An aspartate on an exposed helix marked this site on the putative Se/S carrier protein-like domain-containing protein from Romboutsia. The heavy chain of an antibody Fv met that helix and a neighbouring strand, while the light chain reached across further strands.

Target sequence: MNEMYIVSFNSTHHAIRLDKLLGEASVRATTLPTPREITASCGISIRFLYEDIEKVKAILAENNIEYKGIYKIIRLENGTKEVENIG

Starting design: VH: EVQLVESGGGLVKPGGSLRLSCAASGFDFEDYQMHWVRQTPEKRLEWVATIKYGGSDIYFPDSVKGRFTISRDNAKNSLYLQMNSLRAEDTAVYYCARTNLNLDGNPFNVIVVWGQGTTVTVSS VL: DIVMTQTPLSLSVTPGQPASISCKSSQRVDFMGEYQMLNWYLQKPGQSPQLLIYYASNRASGVPDRFSGSGSGTDFTLKISRVEAEDVGVYYCMQDLEYPYTFGGGTKVEIK

Computed backbone of the complex, before any changes:
Amino acid sequence: MNEMYIVSFNSTHHAIRLDKLLGEASVRATTLPTPREITASCGISIRFLYEDIEKVKAILAENNIEYKGIYKIIRLENGTKEVENIG
Amino acid sequence: EVQLVESGGGLVKPGGSLRLSCAASGFDFEDYQMHWVRQTPEKRLEWVATIKYGGSDIYFPDSVKGRFTISRDNAKNSLYLQMNSLRAEDTAVYYCARTNLNLDGNPFNVIVVWGQGTTVTVSS
Amino acid sequence: DIVMTQTPLSLSVTPGQPASISCKSSQRVDFMGEYQMLNWYLQKPGQSPQLLIYYASNRASGVPDRFSGSGSGTDFTLKISRVEAEDVGVYYCMQDLEYPYTFGGGTKVEIK
């Protein structure tokens, strides 16, 4: 597993709101601590499958959910990570 | 004080059914993922089911899929496990369990709180 | 399914001596190298399991510093630096990276 997609949050409230809405829409989601590459402080991220990105974006927009960003994270062979903000 | 109290265990014949309940208190139940984990007579632990917040996001291992149903009633702070078509290998102590949401030095999405367990015995 | 293998099956330890328990997984349980989705639980006699270690190396709240976890990928270790009478019980590792969540077979720790 060399890549993952997450929505990161500064607020627990908004992360829980998204996780609940994704569950209602039958979108697989996993909650994780935000990777240190994205923030120096504790944060919450929700991992989703790339195939669901448009559903995730739509839910975020339709419900006015505040979030830090949507990121693609790739683990390189040397163990370092590349982080790309994709929304 | 956070508490999880299971009930509904008992002796049942193979092919029978039981419904387990878990009464939760001391936390905002609707905000937490809830789980059932069982412990066999050989003391092995086996994850049995997960249900998220609103009750529609549900997961099972293949060993119980199609036979067990998990549900929650957030208004009553209650978690349920309906067990059908029971088999001898379903004999176990069944624990209700909750994940943690605290970020300040505590695990996130890790099972932390366990009930006392309720015993299910499936025997002829 | 990810198979979790614990060794040894049992330990008999003189009080005050160290103990070490191994957990090996059939495939990696890390998420992008940083999230070792490996937890350790202790079940004392007559009690429910209690969390000791999460993410391979972090002590849960209230767990004494004589407990430490280490490892990554597929190989993990729980150490007790000085075993006390209250540490008696069965220790389990668990992966929560992917469904089905799976536990190791347990390691019983006893006092000589």

Binder residues are labelled heavy or light and numbered sequentially along each chain, without an antibody numbering scheme. At the start, the aspartate, target D19, paired with heavy K52 and heavy Y53. CDR-H3 lay against target I16, T31, L32 and I44, and CDR-L1 reached target M4, R75 and K81. All structures and outcomes here were predicted by a model, and none was tested in the laboratory.

## Mutant 1

Heavy F108→H replaced a ring that touched target T31, L32 and I44, and light Y55→W enlarged one resting on target P33. The mutant ranked level with the start and was not kept. The tryptophan still met target P33, but the histidine found no lasting partner. New contacts nearby, including heavy P107 with target I44, may have compensated.

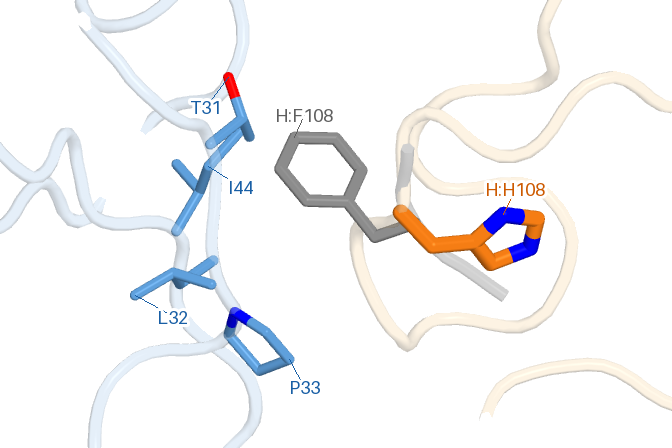
Heavy F108→H, with the old side chain gray, the new one orange, and target T31, L32, P33 and I44 blue. These views use one predicted model apiece and draw its polar contacts as dashes; the description keeps to bonds found in a majority of the models.

## Mutant 2

Heavy L101→I and light Y55→I changed residues lying against target I16 and P33, respectively. The pair was predicted to be harmless, but offered no gain. Heavy I101 still reached target I16, whereas light I55 lost its contact, suggesting that the tyrosine was dispensable in this setting.

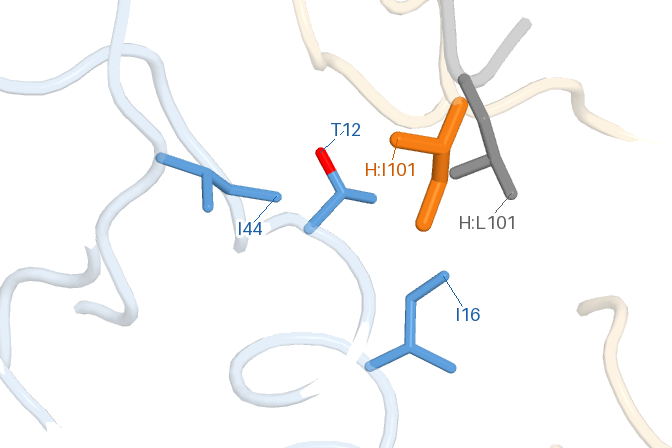
Heavy L101→I beside target T12, I16 and I44.

## Mutant 3

Heavy D57→S shortened a residue touching target G23. Light E34→W removed a carboxylate that paired with target K81 but sat near the like charge of target E37. The ranking hardly moved. The serine only grazed target G23, while the tryptophan covered target P35, E37, I73 and K81 and hydrogen-bonded to E37. Added packing may simply have offset the lost salt bridge.

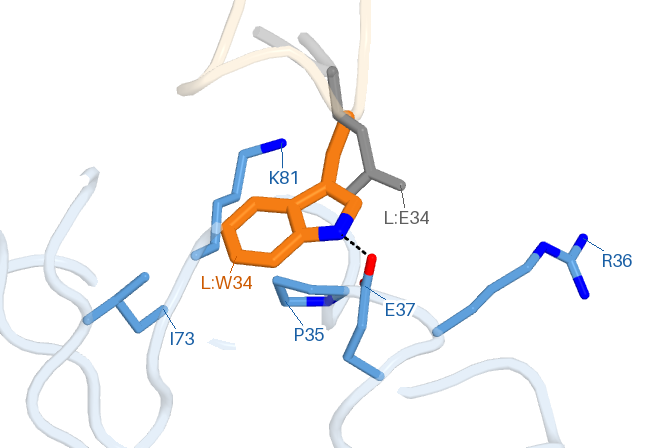
Light E34→W among target P35, E37, I73 and K81.

## Mutant 4

Heavy E30→Q altered a residue at the fringe of target K20. Heavy K52→W replaced the lysine that formed a salt bridge with target D19 and a hydrogen bond to the backbone of target A29. By the model, this mutant was less likely to bind. It could not be placed reliably on the target. A bulky ring plausibly fitted the lysine's polar niche poorly, although neither swap was tried alone.

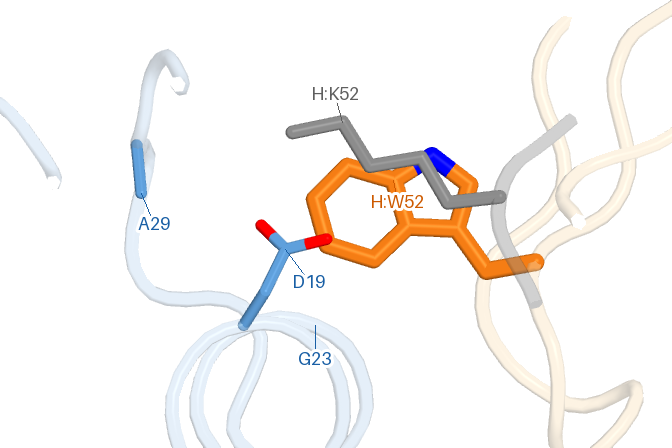
Heavy K52→W near target D19, G23 and A29.

## Mutant 5

Heavy P107→Y changed a residue with no stable contact, and heavy F108→V trimmed the side chain on target T31, L32 and I44. Predicted binding stayed about the same. The tyrosine spread over target P33, C42, G43 and I44 as the valine disengaged, so the work of packing seemed to pass between neighbours.

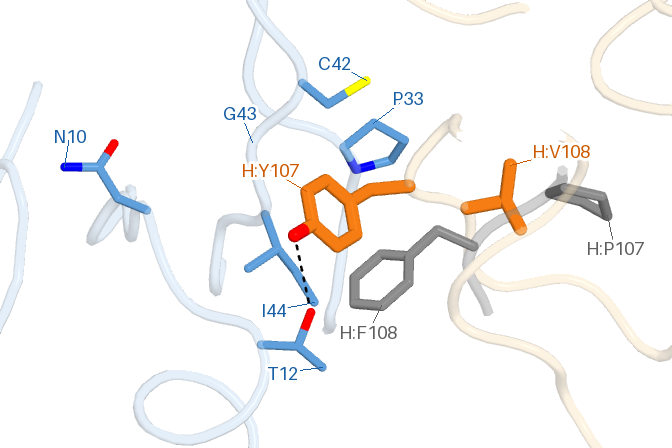
Heavy P107→Y and F108→V near target P33, C42, G43 and I44, with the old binder overlaid on the new pose.

## Mutant 6

Heavy D57→K reversed the charge beside target G23, and heavy L103→V shortened a side chain touching target I44. The result ranked neither better nor worse. The lysine stayed against target G23 and the valine shifted to target C42. Since aspartate, serine and lysine had fared alike, charge at heavy 57 probably mattered little.

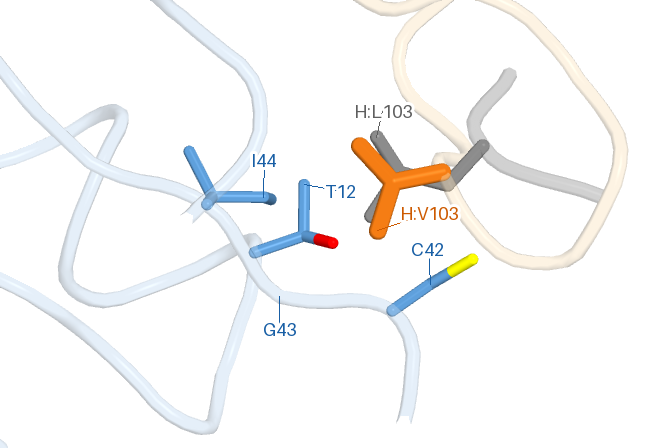
Heavy L103→V beside target C42, G43 and I44.

## Mutant 7

Light M32→F replaced a methionine nestled among target N2, E3, M4, I73, I74 and R75, while light G33→D added a charge where glycine had skimmed target R75. Together they were predicted to be harmless, without being helpful. The aspartate formed a salt bridge with target R75, but light 32 lost its backbone hydrogen bond to that arginine, perhaps an even trade.

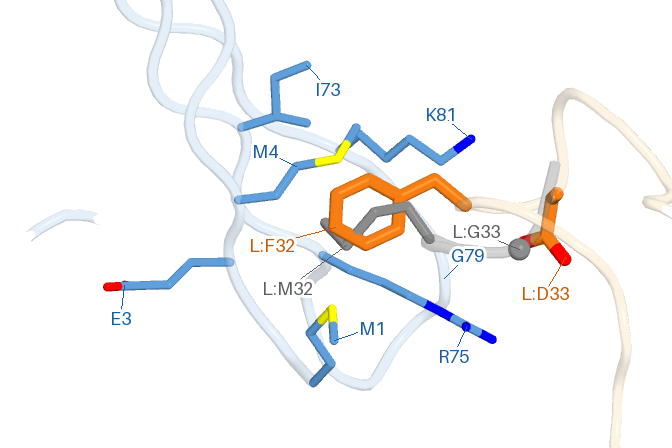
Light M32→F and G33→D among target E3, M4, I73, R75 and K81.

## Mutant 8

Heavy S56→H and heavy N109→W replaced residues that hydrogen-bonded to the target backbone, at G23 and T31 respectively. The mutant was about as likely to bind as the start, by the model. The histidine leaned on target E24 and the tryptophan on target T31 and I44, so broader surfaces apparently made up for the hydrogen bonds.

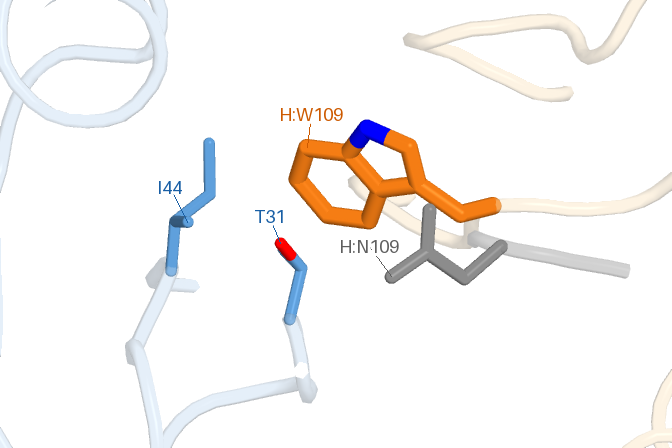
Heavy N109→W with target T31 and I44.

## Mutant 9

Heavy L103→F enlarged the residue on target I44, and light G33→S added a hydroxyl at the edge of target R75. The ranking was essentially unchanged, leaving the start as the best design so far. The phenylalanine met target C42 and the serine hydrogen-bonded to target R75. The contacts did not explain why these additions brought no gain.

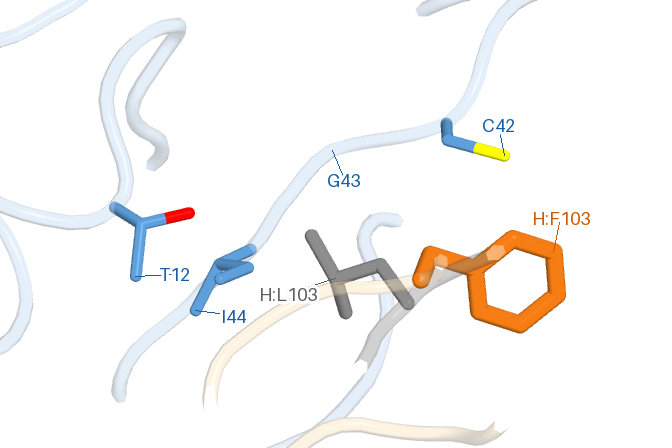
Heavy L103→F near target T12, C42, G43 and I44.

## Mutant 10

Heavy Q33→Y replaced a glutamine that scarcely reached target D19, and heavy F108→V removed the ring on target T31, L32 and I44. This mutant was predicted to bind far better, and both swaps were carried forward. The tyrosine lay against target D19 and hydrogen-bonded to it, while the valine fitted along target T31, L32 and P33. A rigid ring can hold a hydroxyl toward a carboxylate at little cost in flexibility. That made the tyrosine an attractive explanation, but the valine also sat differently than in mutant 5, so the credit belonged to the pair.

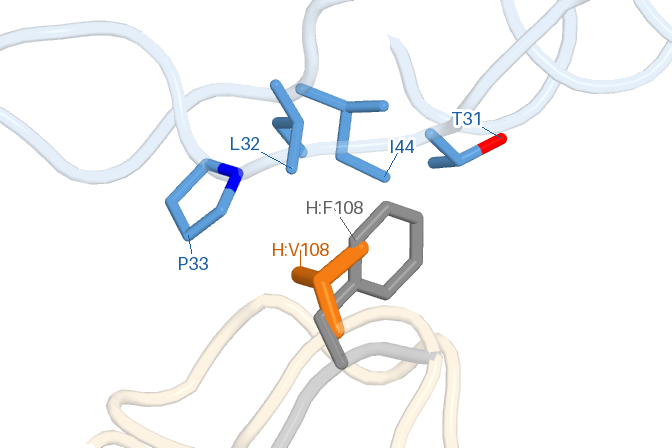
Heavy F108→V with target T31, L32, P33 and I44.

## Mutant 11

Heavy E30→Q and heavy S56→H changed peripheral residues, the first just brushing target K20 and the second target G23 and S26. The mutant ranked worse than mutant 10 and was dropped. The glutamine remained marginal, and the histidine met target E24. These contacts gave no clear cause, though losing a negative charge near target K20, as in mutant 4, may have contributed.

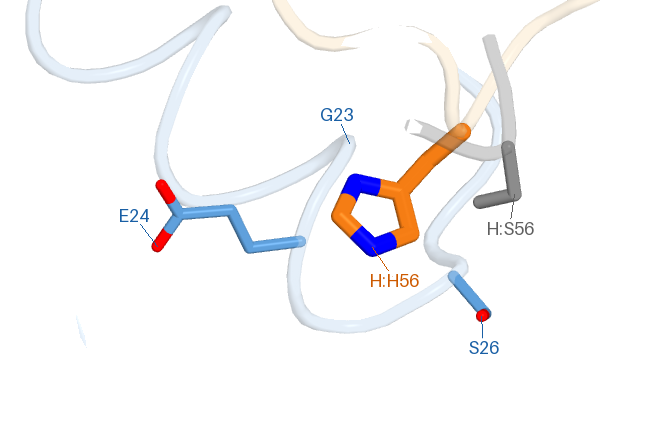
Heavy S56→H beside target G23, E24 and S26.

## Mutant 12

Light F31→I removed a ring touching target T30, L32 and R47. Light Y35→L removed another that lay on target P33 and P35 and hydrogen-bonded to the P33 backbone. The swaps were predicted to be helpful, and this became the best design so far. The isoleucine met target M4, and the leucine settled on target L32 and P33. Compact aliphatic groups may have matched this nonpolar surface well enough to outweigh the lost hydrogen bond.

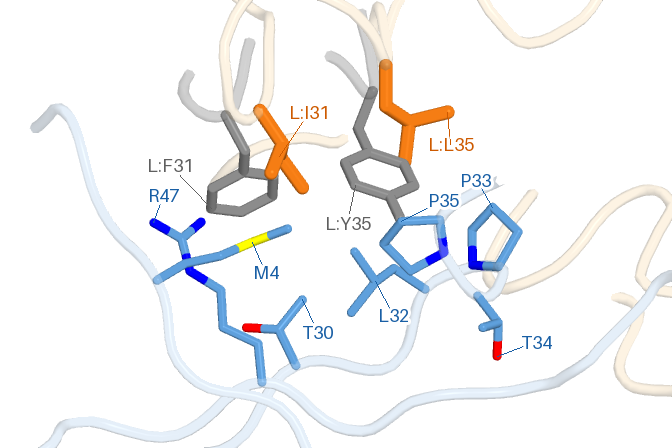
Light F31→I and Y35→L among target M4, T30, L32, P33, P35 and R47.

## Mutant 13

Heavy Y33→R and heavy Y53→Q replaced the tyrosines that pressed against target D19 and hydrogen-bonded to it. Heavy Y53 had also touched target I16 and K20. The mutant ranked far worse than mutant 12. The arginine formed a salt bridge with target D19 and the glutamine a hydrogen bond, but the packing of both rings was gone and CDR-H3 lost contacts too. Polar partners alone seemed insufficient for this helix.

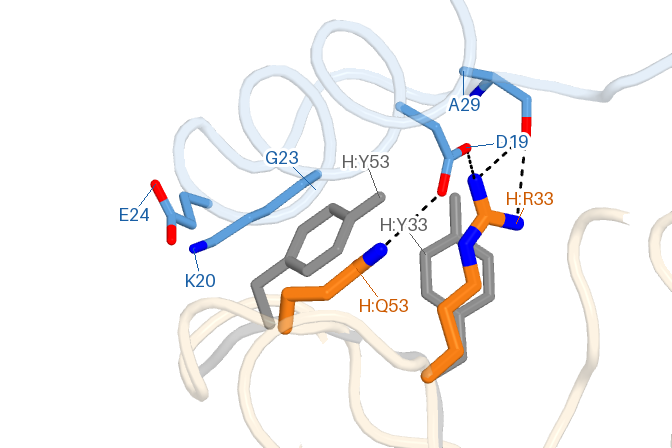
Heavy Y33→R and Y53→Q near target D19, K20 and G23, with the old binder overlaid on the new pose.

## Mutant 14

Heavy Y53→L replaced the tyrosine on target I16, D19 and K20, and heavy G54→V put a side chain where there had been no lasting contact. The mutant was predicted to bind more tightly and succeeded mutant 12 as the best design so far. The leucine gave up the hydrogen bond but stayed against target D19 and K20, and the valine covered target K20, G23 and E24. Because target G23 has no side chain, it probably left a hollow that a small nonpolar group could fill.

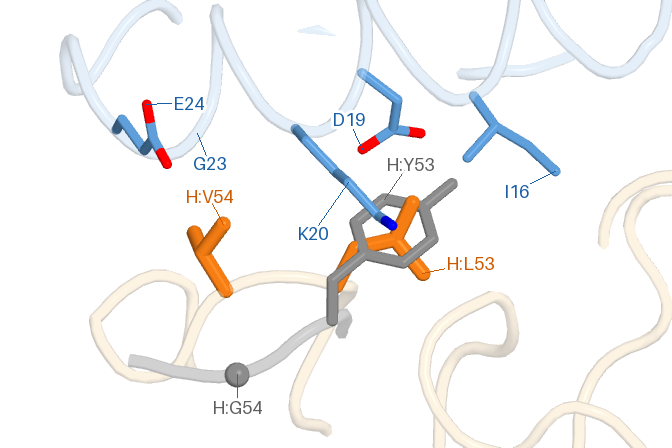
Heavy Y53→L and G54→V along target I16, D19, K20, G23 and E24.

## Mutant 15

Heavy V54→T introduced a hydroxyl against target K20, G23 and E24. Light M32→F changed the residue lying between target N2 to M4 and I73 to R75. Weaker binding was predicted, so mutant 14 stayed. The threonine no longer touched target G23, and the phenylalanine traded target I74 for K81. The light swap had been tolerated in mutant 7, which cast suspicion on the more polar threonine without isolating it.

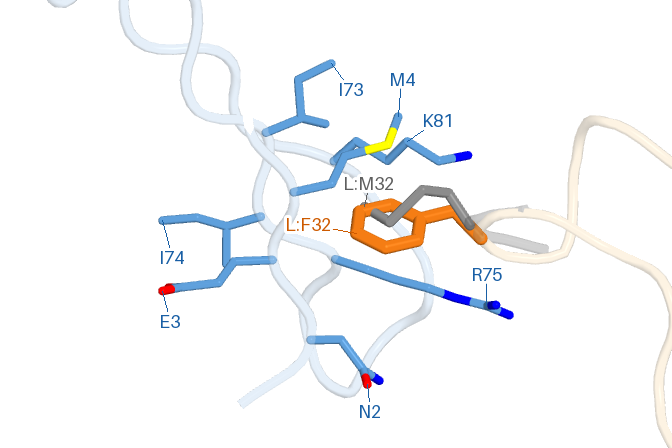
Light M32→F among target M4, I73, I74, R75 and K81.

## Mutant 16

Heavy L53→P replaced the leucine on target D19 and K20, alongside light M32→F at the methionine between target M4 and I73 to R75. This combination was predicted to be very harmful and was discarded. The proline touched only target K20, and the phenylalanine again missed target I74. Heavy V54 also left target G23, and heavy Y33 lost a hydrogen bond to target T31, suggesting that proline's constrained backbone had disturbed its surroundings.

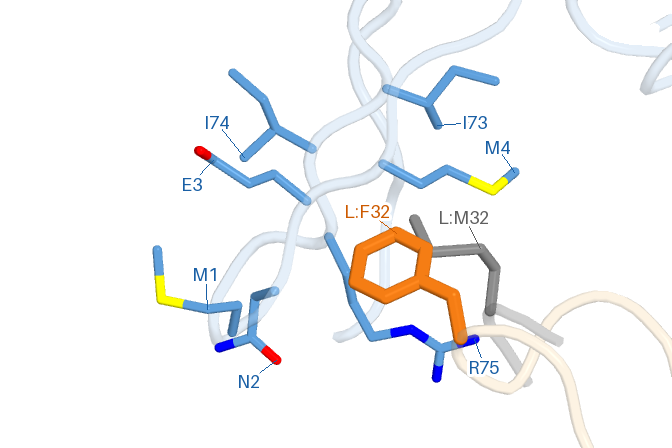
Light M32→F beside target N2, E3, M4, I73, I74 and R75.

## Mutant 17

Heavy L53→R brought a positive charge to the position on target D19 and K20, and light Y55→L removed the ring on target P33. The mutant was predicted to bind worse and was not kept. The arginine formed a salt bridge with target D19 and touched target I16 and K20, but the leucine hardly reached target P33, and heavy L103 left target G43 and I44. The salt bridge may not have repaid the lost packing and the cost of stripping water from its charges.

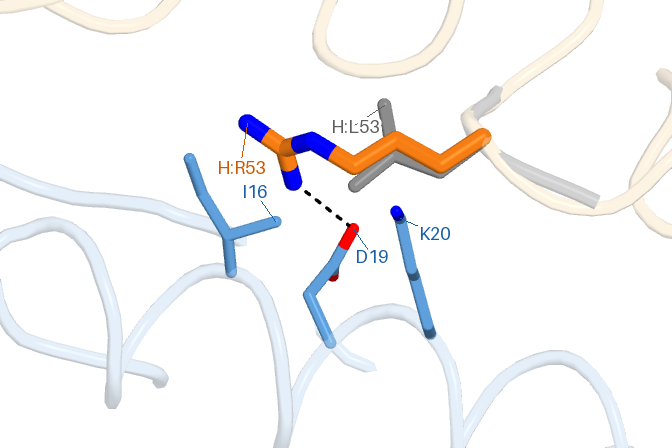
Heavy L53→R with target I16, D19 and K20.

## The final design

Mutant 14 was the best overall and ranked far better than the start. It carried heavy Q33→Y, Y53→L, G54→V and F108→V, together with light F31→I and Y35→L.

Final sequence: VH: EVQLVESGGGLVKPGGSLRLSCAASGFDFEDYYMHWVRQTPEKRLEWVATIKLVGSDIYFPDSVKGRFTISRDNAKNSLYLQMNSLRAEDTAVYYCARTNLNLDGNPVNVIVVWGQGTTVTVSS VL: DIVMTQTPLSLSVTPGQPASISCKSSQRVDIMGELQMLNWYLQKPGQSPQLLIYYASNRASGVPDRFSGSGSGTDFTLKISRVEAEDVGVYYCMQDLEYPYTFGGGTKVEIK

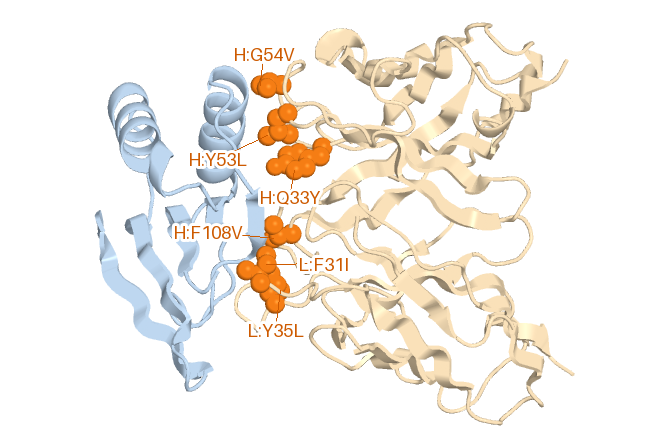
The whole final complex, with the target pale blue, the binder pale orange, and side chains that differ from the start as orange spheres.

On the target helix, the predictions favored close packing with a few well-placed polar groups: tyrosine at heavy 33 against target D19, leucine at heavy 53, and a small nonpolar valine at heavy 54 over target G23. Heavy D31 paired with target K20, and heavy K52 held the backbone of target A29. Along target T31 to P33 and M4, the preference was for compact aliphatic residues at heavy 108, light 35 and light 31. Heavy L103 covered target C42 to I44, and light M32 filled the space beside target I73 to R75.

Since all swaps came in pairs, these preferences applied to combinations. The model disfavored mutants with a bulky ring at heavy 52, proline at heavy 53, threonine at heavy 54 or glutamine at heavy 30. Extra polar bonds to target R75 earned nothing evident, and mutants that offered target D19 an arginine in place of tyrosine or leucine ranked worse despite making the salt bridge.